Client: One leucine in my target, a DUF1465 family protein from Alphaproteobacteria, is ringed by hydrophobic side chains from my minibinder.

The target is: MGSATRVAPFDGTYREVLDLLQEARDLAASPQALSGGNVHANDHRAAPRFPVSVVRLEASCEALRVTSRLTHCLAWVMVHKAIQAGELSPDAAYDPENRLSGGSVCLAMGGEGNPRLPRRLRHLLGASRALYVRLARLDARMSSVAAGA

The starting binder is: MSKKEKKKLLKFPRKILSTFLDKFIEEADDSDDDKELYDDAVKIIKRFDKLYDKVSNSSDDDDDDDD

Backbone model:
């Protein structure tokens, strides 16, 4: 048995997921958060080139994507923390139901650089995707190791 | 992790998802232009609801639910 002082490998990731979920909740609680930036553009002869409904749809889609990313990450981390605690068999990591999911939705890009979106939402898009990509790589490596013999 | 902690953890993202899903439906008028995004959100909500029900029906530490 190696060093008994090793920090549980998913505690930092778990905290990061929860911190980002808290930011998403704060965004959801603000009725104007998804519509914030367009008023200033209109003041500079940048007349509305896009209908307000199109901008709100884009913001709603990306807010949902952030939250879906973080929820998939949380599900994955909960499984792996339960394995570390002895609550689940190590074999639970290979159950297809416990693999990181939602990839086609969660890996999509584009909103991070979209100036029509509020800055806080763009930050969450970048941070949530980076976290999702890291976990996707880890999930794939763990599955690849299990296939070896 | 206690039964109460697991239940809180499962409800947290579920509430946020429901809020943003409702906003998406309001803005998407009568059509689901991002059907894949909608379908994934519904699927992960259902997964969390099933997990919540499993925790609620667990016999381990059920006596701690006497609020």
């Amino acid at each position: 048995m190696g060093s008994a002082t090793r920090v549980a490998p998913f505690d930092g990731t778990y905290r990061e997921v929860l911190d980002l979920l808290q930011e998403a909740r704060d965004l959801a609680a603000s009725p104007q958060a998804l519509s914030g930036g367009n008023v200033h553009a209109n003041d500079h002869r940048a007349a509305p080139r896009f209908p307000v409904s199109v901008v709100r749809l884009e913001a709603s889609c990306e807010a949902l994507r952030v939250t879906s990313r973080l929820t998939h990450c949380l599900a994955w981390v909960m499984v792996h923390k339960a394995i570390q605690a002895g609550e689940l068999s190590p074999d639970a990591a290979y159950d297809p139901e416990n693999r990181l999911s939602g990839g086609s939705v969660c890996l999509a890009m584009g909103g991070e650089g979209n100036p029509r979106l509020p800055r806080r939402l763009r930050h969450l898009l970048g941070a949530s995707r980076a976290l999702y990509v890291r976990l996707a790589r880890l999930d794939a490596r763990m599955s690849s190791v299990a296939a070896g013999a | 992790m206690s039964k109460k902690e697991k239940k809180k953890l499962l409800k947290f993202p579920r509430k946020i998802l429901s809020t943003f899903l409702d906003k998406f439906i309001e803005e998407a008028d009568d059509s689901d232009d991002d059907k894949e995004l909608y379908d994934d959100a519904v699927k992960i909500i259902k997964r969390f609801d099933k997990l919540y029900d499993k925790v609620s029906n667990s016999s381990d530490d059920d006596d701690d639910d006497d609020d």

Consultant: That is the target's Leu64, on a mostly helical surface facing both binder helices. Every structure here is a model, and every binding effect a prediction drawn from it.

Client: The binder's Pro13, in the first helix, sits against target Leu21, Thr71 and Leu74. Would P13I be preferred over the starting reference?

Consultant: No, the reference is predicted to bind far better. The mutant finds no reliable placement, so I can only infer that branched isoleucine fits poorly where the compact ring sat.

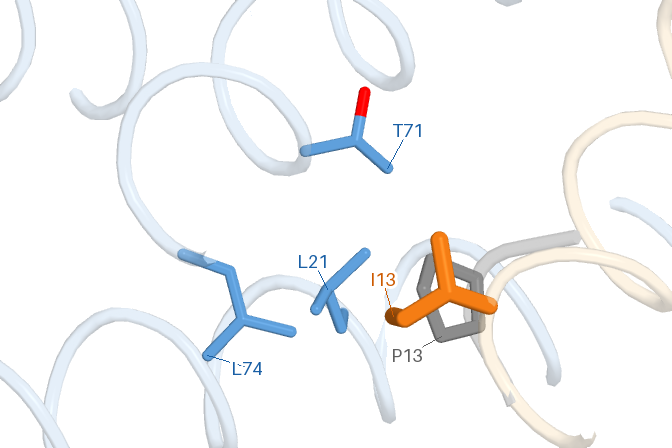
P13I near target Leu21, Thr71 and Leu74, with the old side chain gray, the new one orange and target residues blue. Dashes in these pictures mark polar contacts in a single prediction; the discussion ignores those that don't recur across predictions.

Client: The binder's Leu10 rests on target Met78. What happens with L10V?

Consultant: Predicted binding stays put. The shorter valine only grazes Met78, suggesting this contact contributes little.

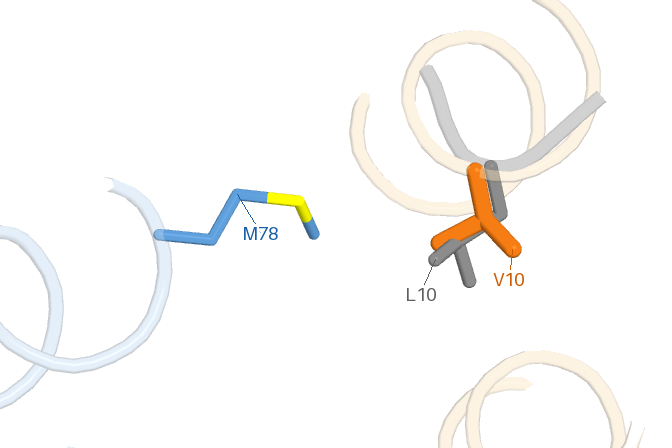
L10V beside target Met78.

Client: Would D33V compromise the hold? Asp33, in the binder's connecting loop, makes no lasting target contact.

Consultant: Unlikely; the predicted hold tightens, and this becomes the reference. Valine makes no lasting contact either, but neighboring Asp34 gains a salt bridge to target Arg65. Removing a charge may help this acidic loop settle.

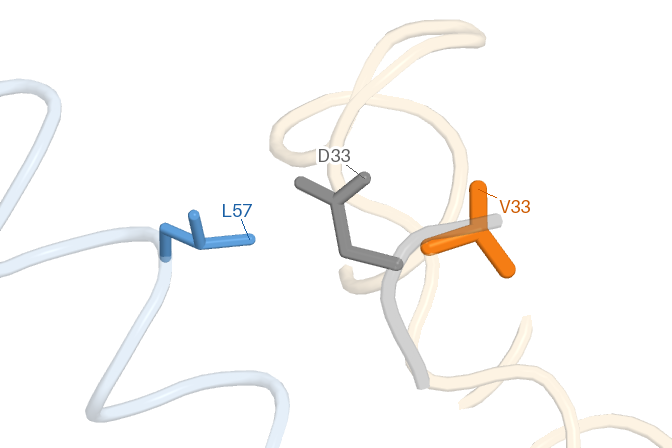
D33V near target Leu57.

Client: Does L17F with L21E and E36D outperform the reference? Binder Leu17 touches target Thr67, Ser68 and Thr71, binder Leu21 touches Leu64, and binder Glu36 hydrogen-bonds to Ser104 and rests on Val105.

Consultant: No, it is predicted to underperform badly. The phenylalanine moves onto Leu64, the new glutamate loses contact, and the aspartate just brushes Val105. Blame cannot be divided from this design alone.

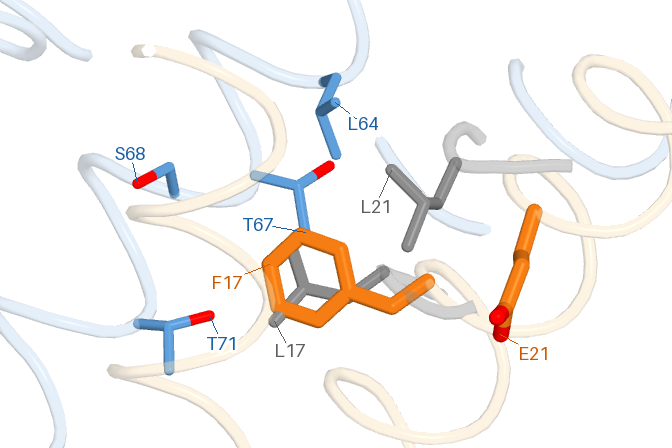
L17F and L21E with target Leu64, Thr67, Ser68 and Thr71.

Client: Does L21E alone, replacing that leucine against target Leu64, make the binder stick better?

Consultant: No, predicted binding is far worse. The glutamate stays off the target and the binder shifts, losing its Lys6 salt bridge to target Glu87. A carboxylate is probably a poor partner for Leu64's hydrocarbon side chain.

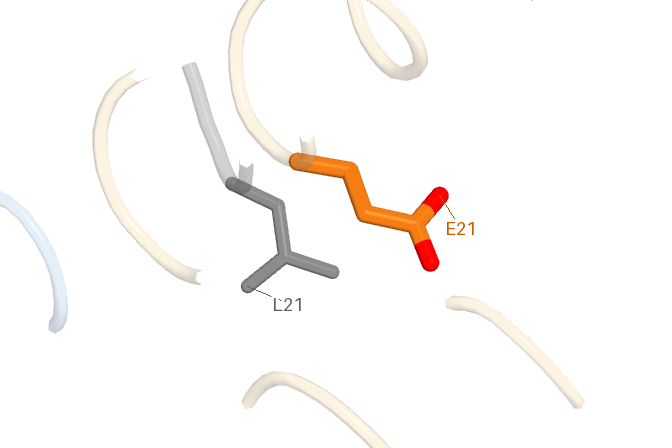
L21E, with the old binder laid onto the new pose.

Client: Would F12Y, A28Y and F48V together be preferred? Binder Phe12 meets target Leu21, Gln22 and Arg25, binder Ala28 grazes Leu57, and binder Phe48 covers Thr71 and Ala75.

Consultant: No, the reference is predicted to bind much better. Tyr12 keeps the same partners, and Tyr28 reaches target Arg56 and hydrogen-bonds to Leu57's backbone, but Val48 hardly reaches Thr71. Losing the ring at 48 may matter, though it is not isolated.

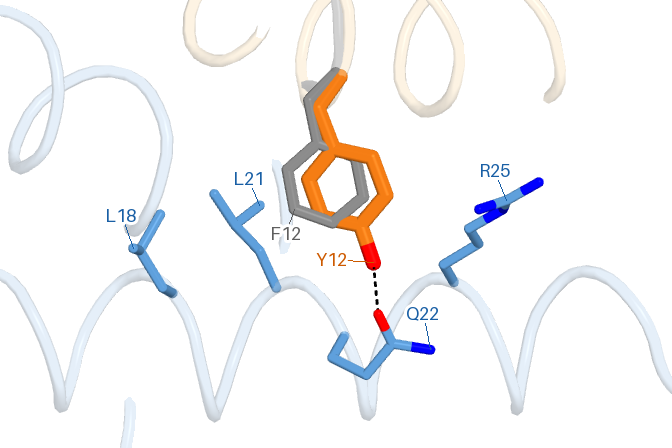
F12Y with target Leu18, Leu21, Gln22 and Arg25.

Client: What happens with D63K? Asp63 lies in the binder's acidic tail, clear of the target.

Consultant: Computed binding is about the same. Lysine stays clear too, which probably explains why reversing the charge matters so little.

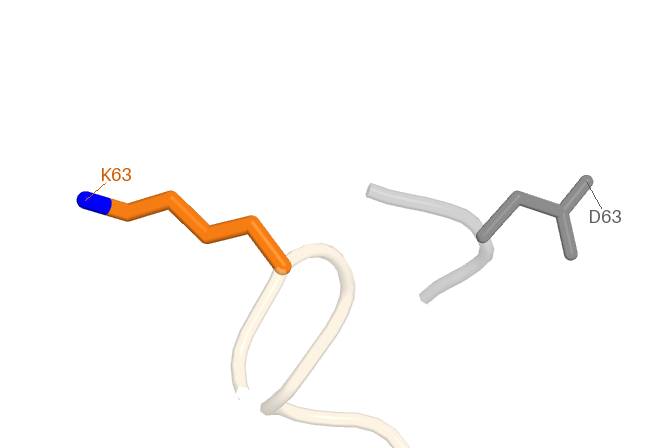
D63K, with the old binder laid onto the new pose.

Client: Arg47, in the binder's second helix, hydrogen-bonds to target Ser101. Would R47L compromise the hold?

Consultant: Unlikely; the modelled hold stays level. Leucine forms no replacement contact, so that bond to a target loop looks dispensable.

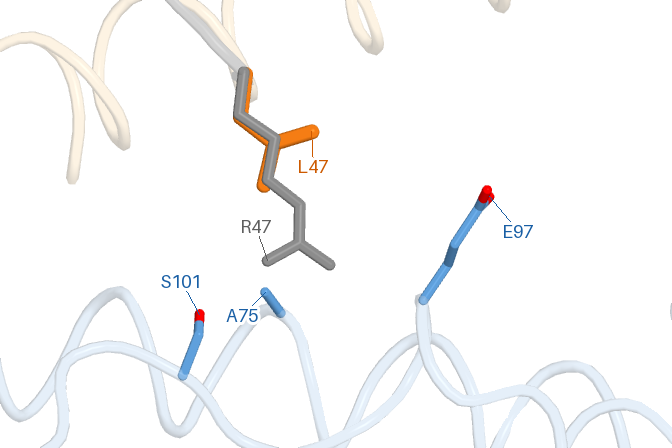
R47L near target Ala75, Glu97 and Ser101.

Client: Does F12Y with E27F and L37V outperform the reference? Binder Phe12 lies against target Leu21, Gln22 and Arg25, Glu27 against Arg56 and Leu57, and Leu37 against Cys61, Leu64 and Arg65.

Consultant: No, it falls far short in the prediction. The binder shifts, Tyr12 loses its contacts and Phe27 keeps only Arg56, while Val37 retains its partners. Glutamate may suit the target's positive Arg56 better, but no single cause is established.

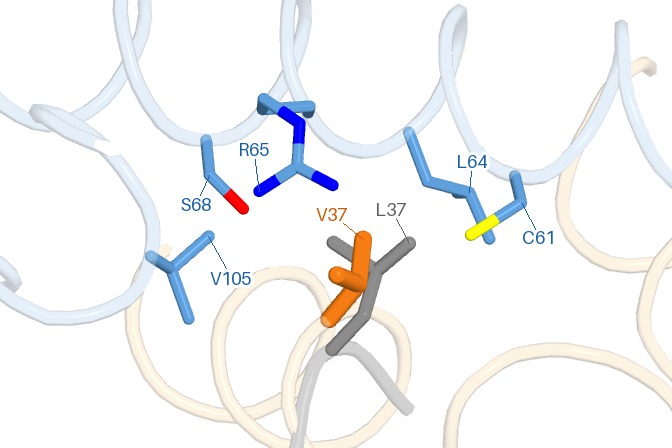
L37V with target Cys61, Leu64, Arg65, Ser68 and Val105.

Client: Do F20H, L37V and S59V make it stick better? Binder Phe20 touches target Ala24, Leu27, Ala28, Leu34, Ala63 and Leu64. Binder Leu37 touches Cys61, Leu64 and Arg65, and Ser59 is free in the tail.

Consultant: Yes, predicted binding improves, and all three mutations enter the reference. His20 keeps most of the ring's packing and hydrogen-bonds to target Ala24's backbone. Val37 keeps Cys61 and Leu64, and Val59 stays free. A ring that both packs and bonds is a plausible explanation, but the credit belongs to the set.

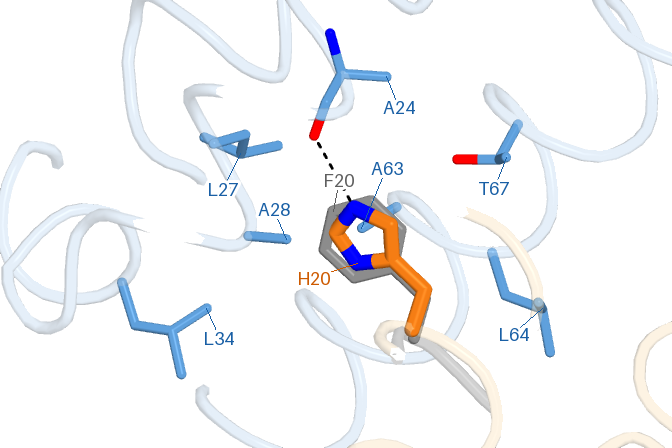
F20H with target Ala24, Leu27, Ala28, Ala63 and Leu64.

Client: Would H20F with L51K and D64A be preferred? That replaces the histidine bonded to target Ala24, plus two binder residues without lasting target contacts.

Consultant: No, the reference is predicted to bind far better, and the mutant has no trustworthy pose. Phenylalanine docked well enough earlier, so the other mutations may contribute, perhaps by Lys51 disturbing the second helix.

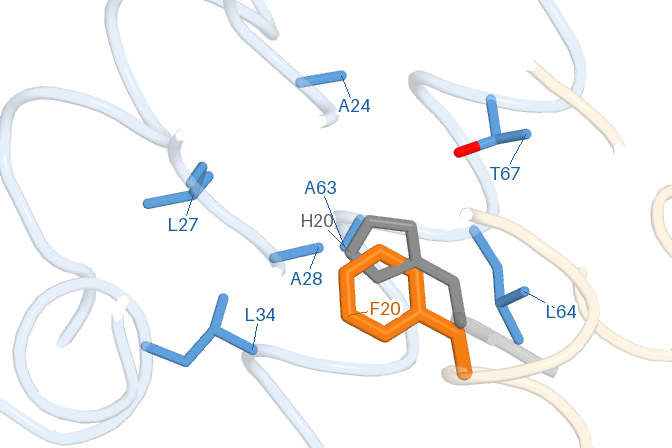
H20F with target Ala24, Leu27, Ala28, Ala63 and Leu64.

Client: Binder Arg47 now hydrogen-bonds to target Ser101 and the backbone of Glu97. What happens with R47E?

Consultant: Predicted binding decreases. The binder shifts, Glu47 rests on target Val105, and the salt bridge to target Glu87 disappears. Since leucine was tolerated, I suspect repulsion near Glu97 more than the lost bonds.

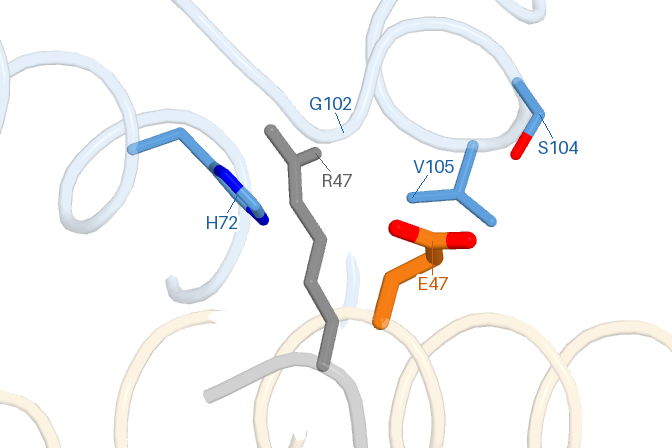
R47E near target His72, Gly102, Ser104 and Val105, with the old binder laid onto the new pose.

Client: Would D39N compromise the hold? Asp39, in the second helix, does not engage the target.

Consultant: Unlikely; the predicted hold is much the same. Asparagine does not engage it either. Binder Asp34 loses its salt bridge to target Arg65 while Val37 gains contact there, so that bridge seems inessential.

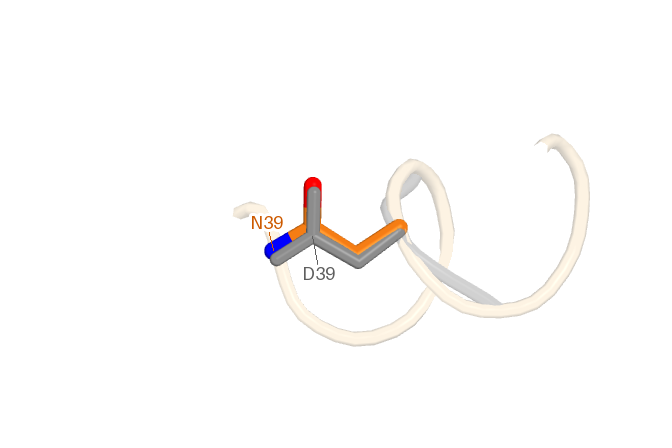
D39N on the binder.

Client: Does H20F with K23V and K54Q outperform the reference? Binder His20 and Lys23 hydrogen-bond to the backbone of target Ala24 and Ala28, respectively, while Lys54 has no partner.

Consultant: No, it is computed to underperform heavily. Phe20 still packs, Val23 meets target Ser60, and Gln54 skims target Leu88 and Asn98. Neither hydrophobic side chain can supply the lost backbone bonds, which may explain the drop.

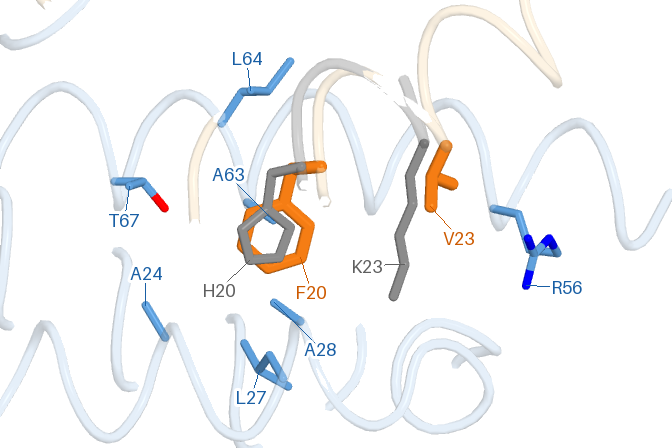
H20F and K23V with target Ala24, Leu27, Ala28, Arg56 and Leu64.

Client: Do L21T, K23N and F48M make it stick better? Binder Leu21 contacts target Leu64, Lys23 bonds to Ala28, and Phe48 covers Thr71 and Ala75.

Consultant: No, predicted binding is much worse. The binder shifts, Thr21 and Asn23 only brush the target, and Met48 lies on Ser68 and Thr71. Shorter side chains at 21 and 23 may lack reach, though the effects are entangled.

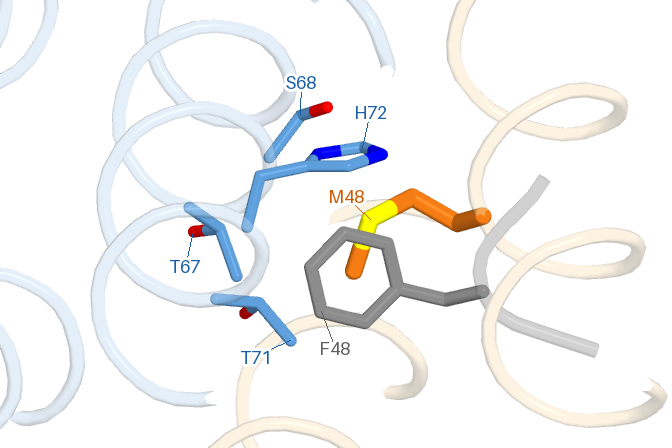
F48M with target Thr67, Ser68, Thr71 and His72, the old binder laid onto the new pose.

Client: Would V55T be preferred? Val55, late in the second helix, is off the interface.

Consultant: No; neither is predicted to bind better. The similarly shaped threonine stays off it too. Binder Lys6 loses its salt bridge to target Glu87 without evident cost.

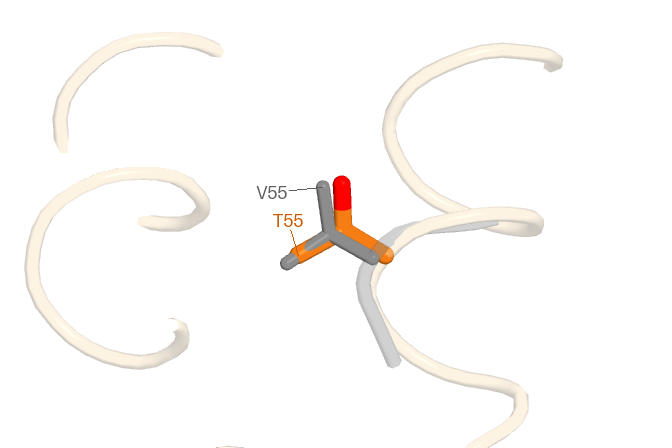
V55T on the binder.

Client: What happens with K7L? Lys7, in the first helix, has no target partner.

Consultant: Expected binding holds steady. Leucine finds no partner either, so the added hydrophobic surface presumably goes unused.

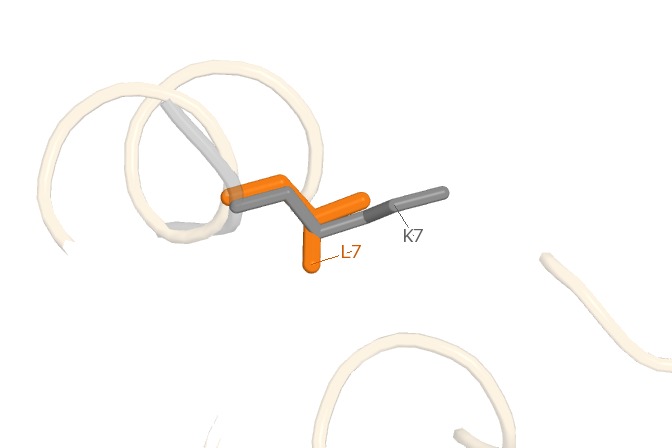
K7L on the binder.

Client: Would L17F alone compromise the hold? Binder Leu17 nestles against target Thr67, Ser68 and Thr71.

Consultant: Yes, severely in the prediction. The ring trades Thr71 for Leu64, and binder His20 loses its bond to Ala24 and its contact with target Leu27. Phenylalanine seems too bulky here, disturbing the neighboring fit.

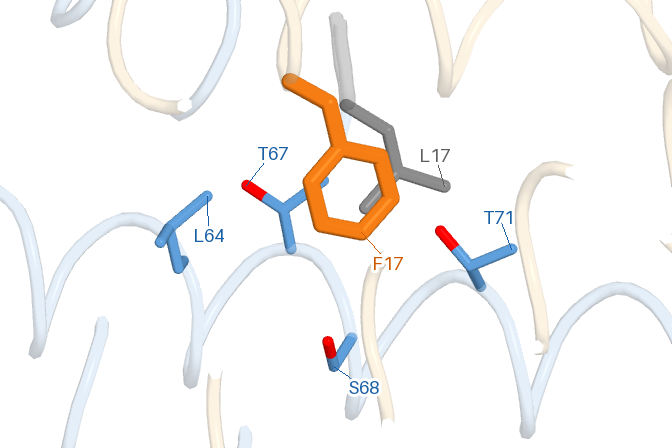
L17F with target Leu64, Thr67, Ser68 and Thr71.

Client: Does P13A with L21E and K23I outperform the reference? Binder Pro13 touches target Leu21, Thr71 and Leu74, binder Leu21 touches Leu64, and Lys23 bonds to Ala28.

Consultant: No, it is predicted to underperform. Ala13 and Glu21 make only glancing contact with those partners, and Ile23 rests on Ala28 without the bond. L21E was harmful alone on an earlier reference, so this design cannot show what the other two cost.

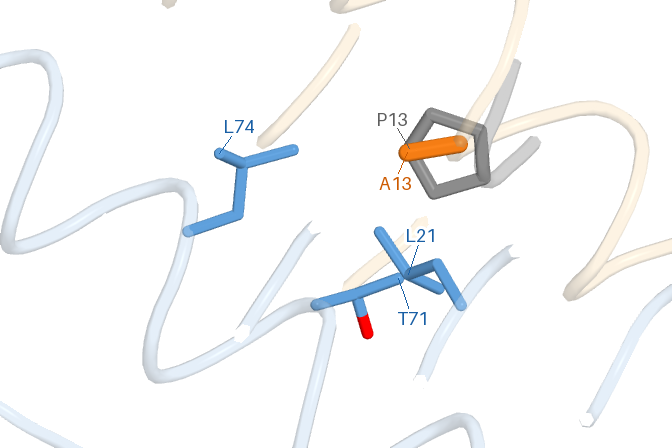
P13A with target Leu21, Thr71 and Leu74.

Client: Which design is best overall?

Consultant: The one carrying D33V, F20H, L37V and S59V. It is predicted to bind better than the start, with a confidently modelled interface.

Its sequence is: MSKKEKKKLLKFPRKILSTHLDKFIEEADDSDVDKEVYDDAVKIIKRFDKLYDKVSNSVDDDDDDDD

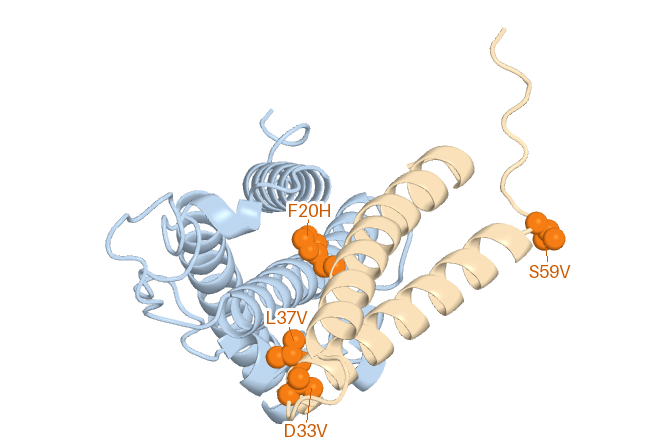
The final complex, target pale blue and binder pale orange, with side chains that differ from the start as orange spheres.

Client: So what does this target want from a binder?

Consultant: The predictions favor a closely fitted, largely hydrophobic first helix. The clearest evidence supports proline at binder position 13, against target Leu21, Thr71 and Leu74; leucine at 17, against Thr67, Ser68 and Thr71; and leucine at 21, against Leu64. Binder Leu9, Ile16 and Phe24 extend that face, though their alternatives are untested.

Less certainly, they favor His20 and Lys23 donating hydrogen bonds to the target's backbone, Glu27 beside target Arg56, and phenylalanine at 12 and 48, all judged only in combinations. Valine is favored over aspartate at 33, for reasons the contacts only partly explain. Positions 7, 10, 39, 55 and 63 tolerate the mutations tried, and 47 accepts leucine. The predictions argue against extra bulk at 13 or 17, and against negative charge at 21 or 47.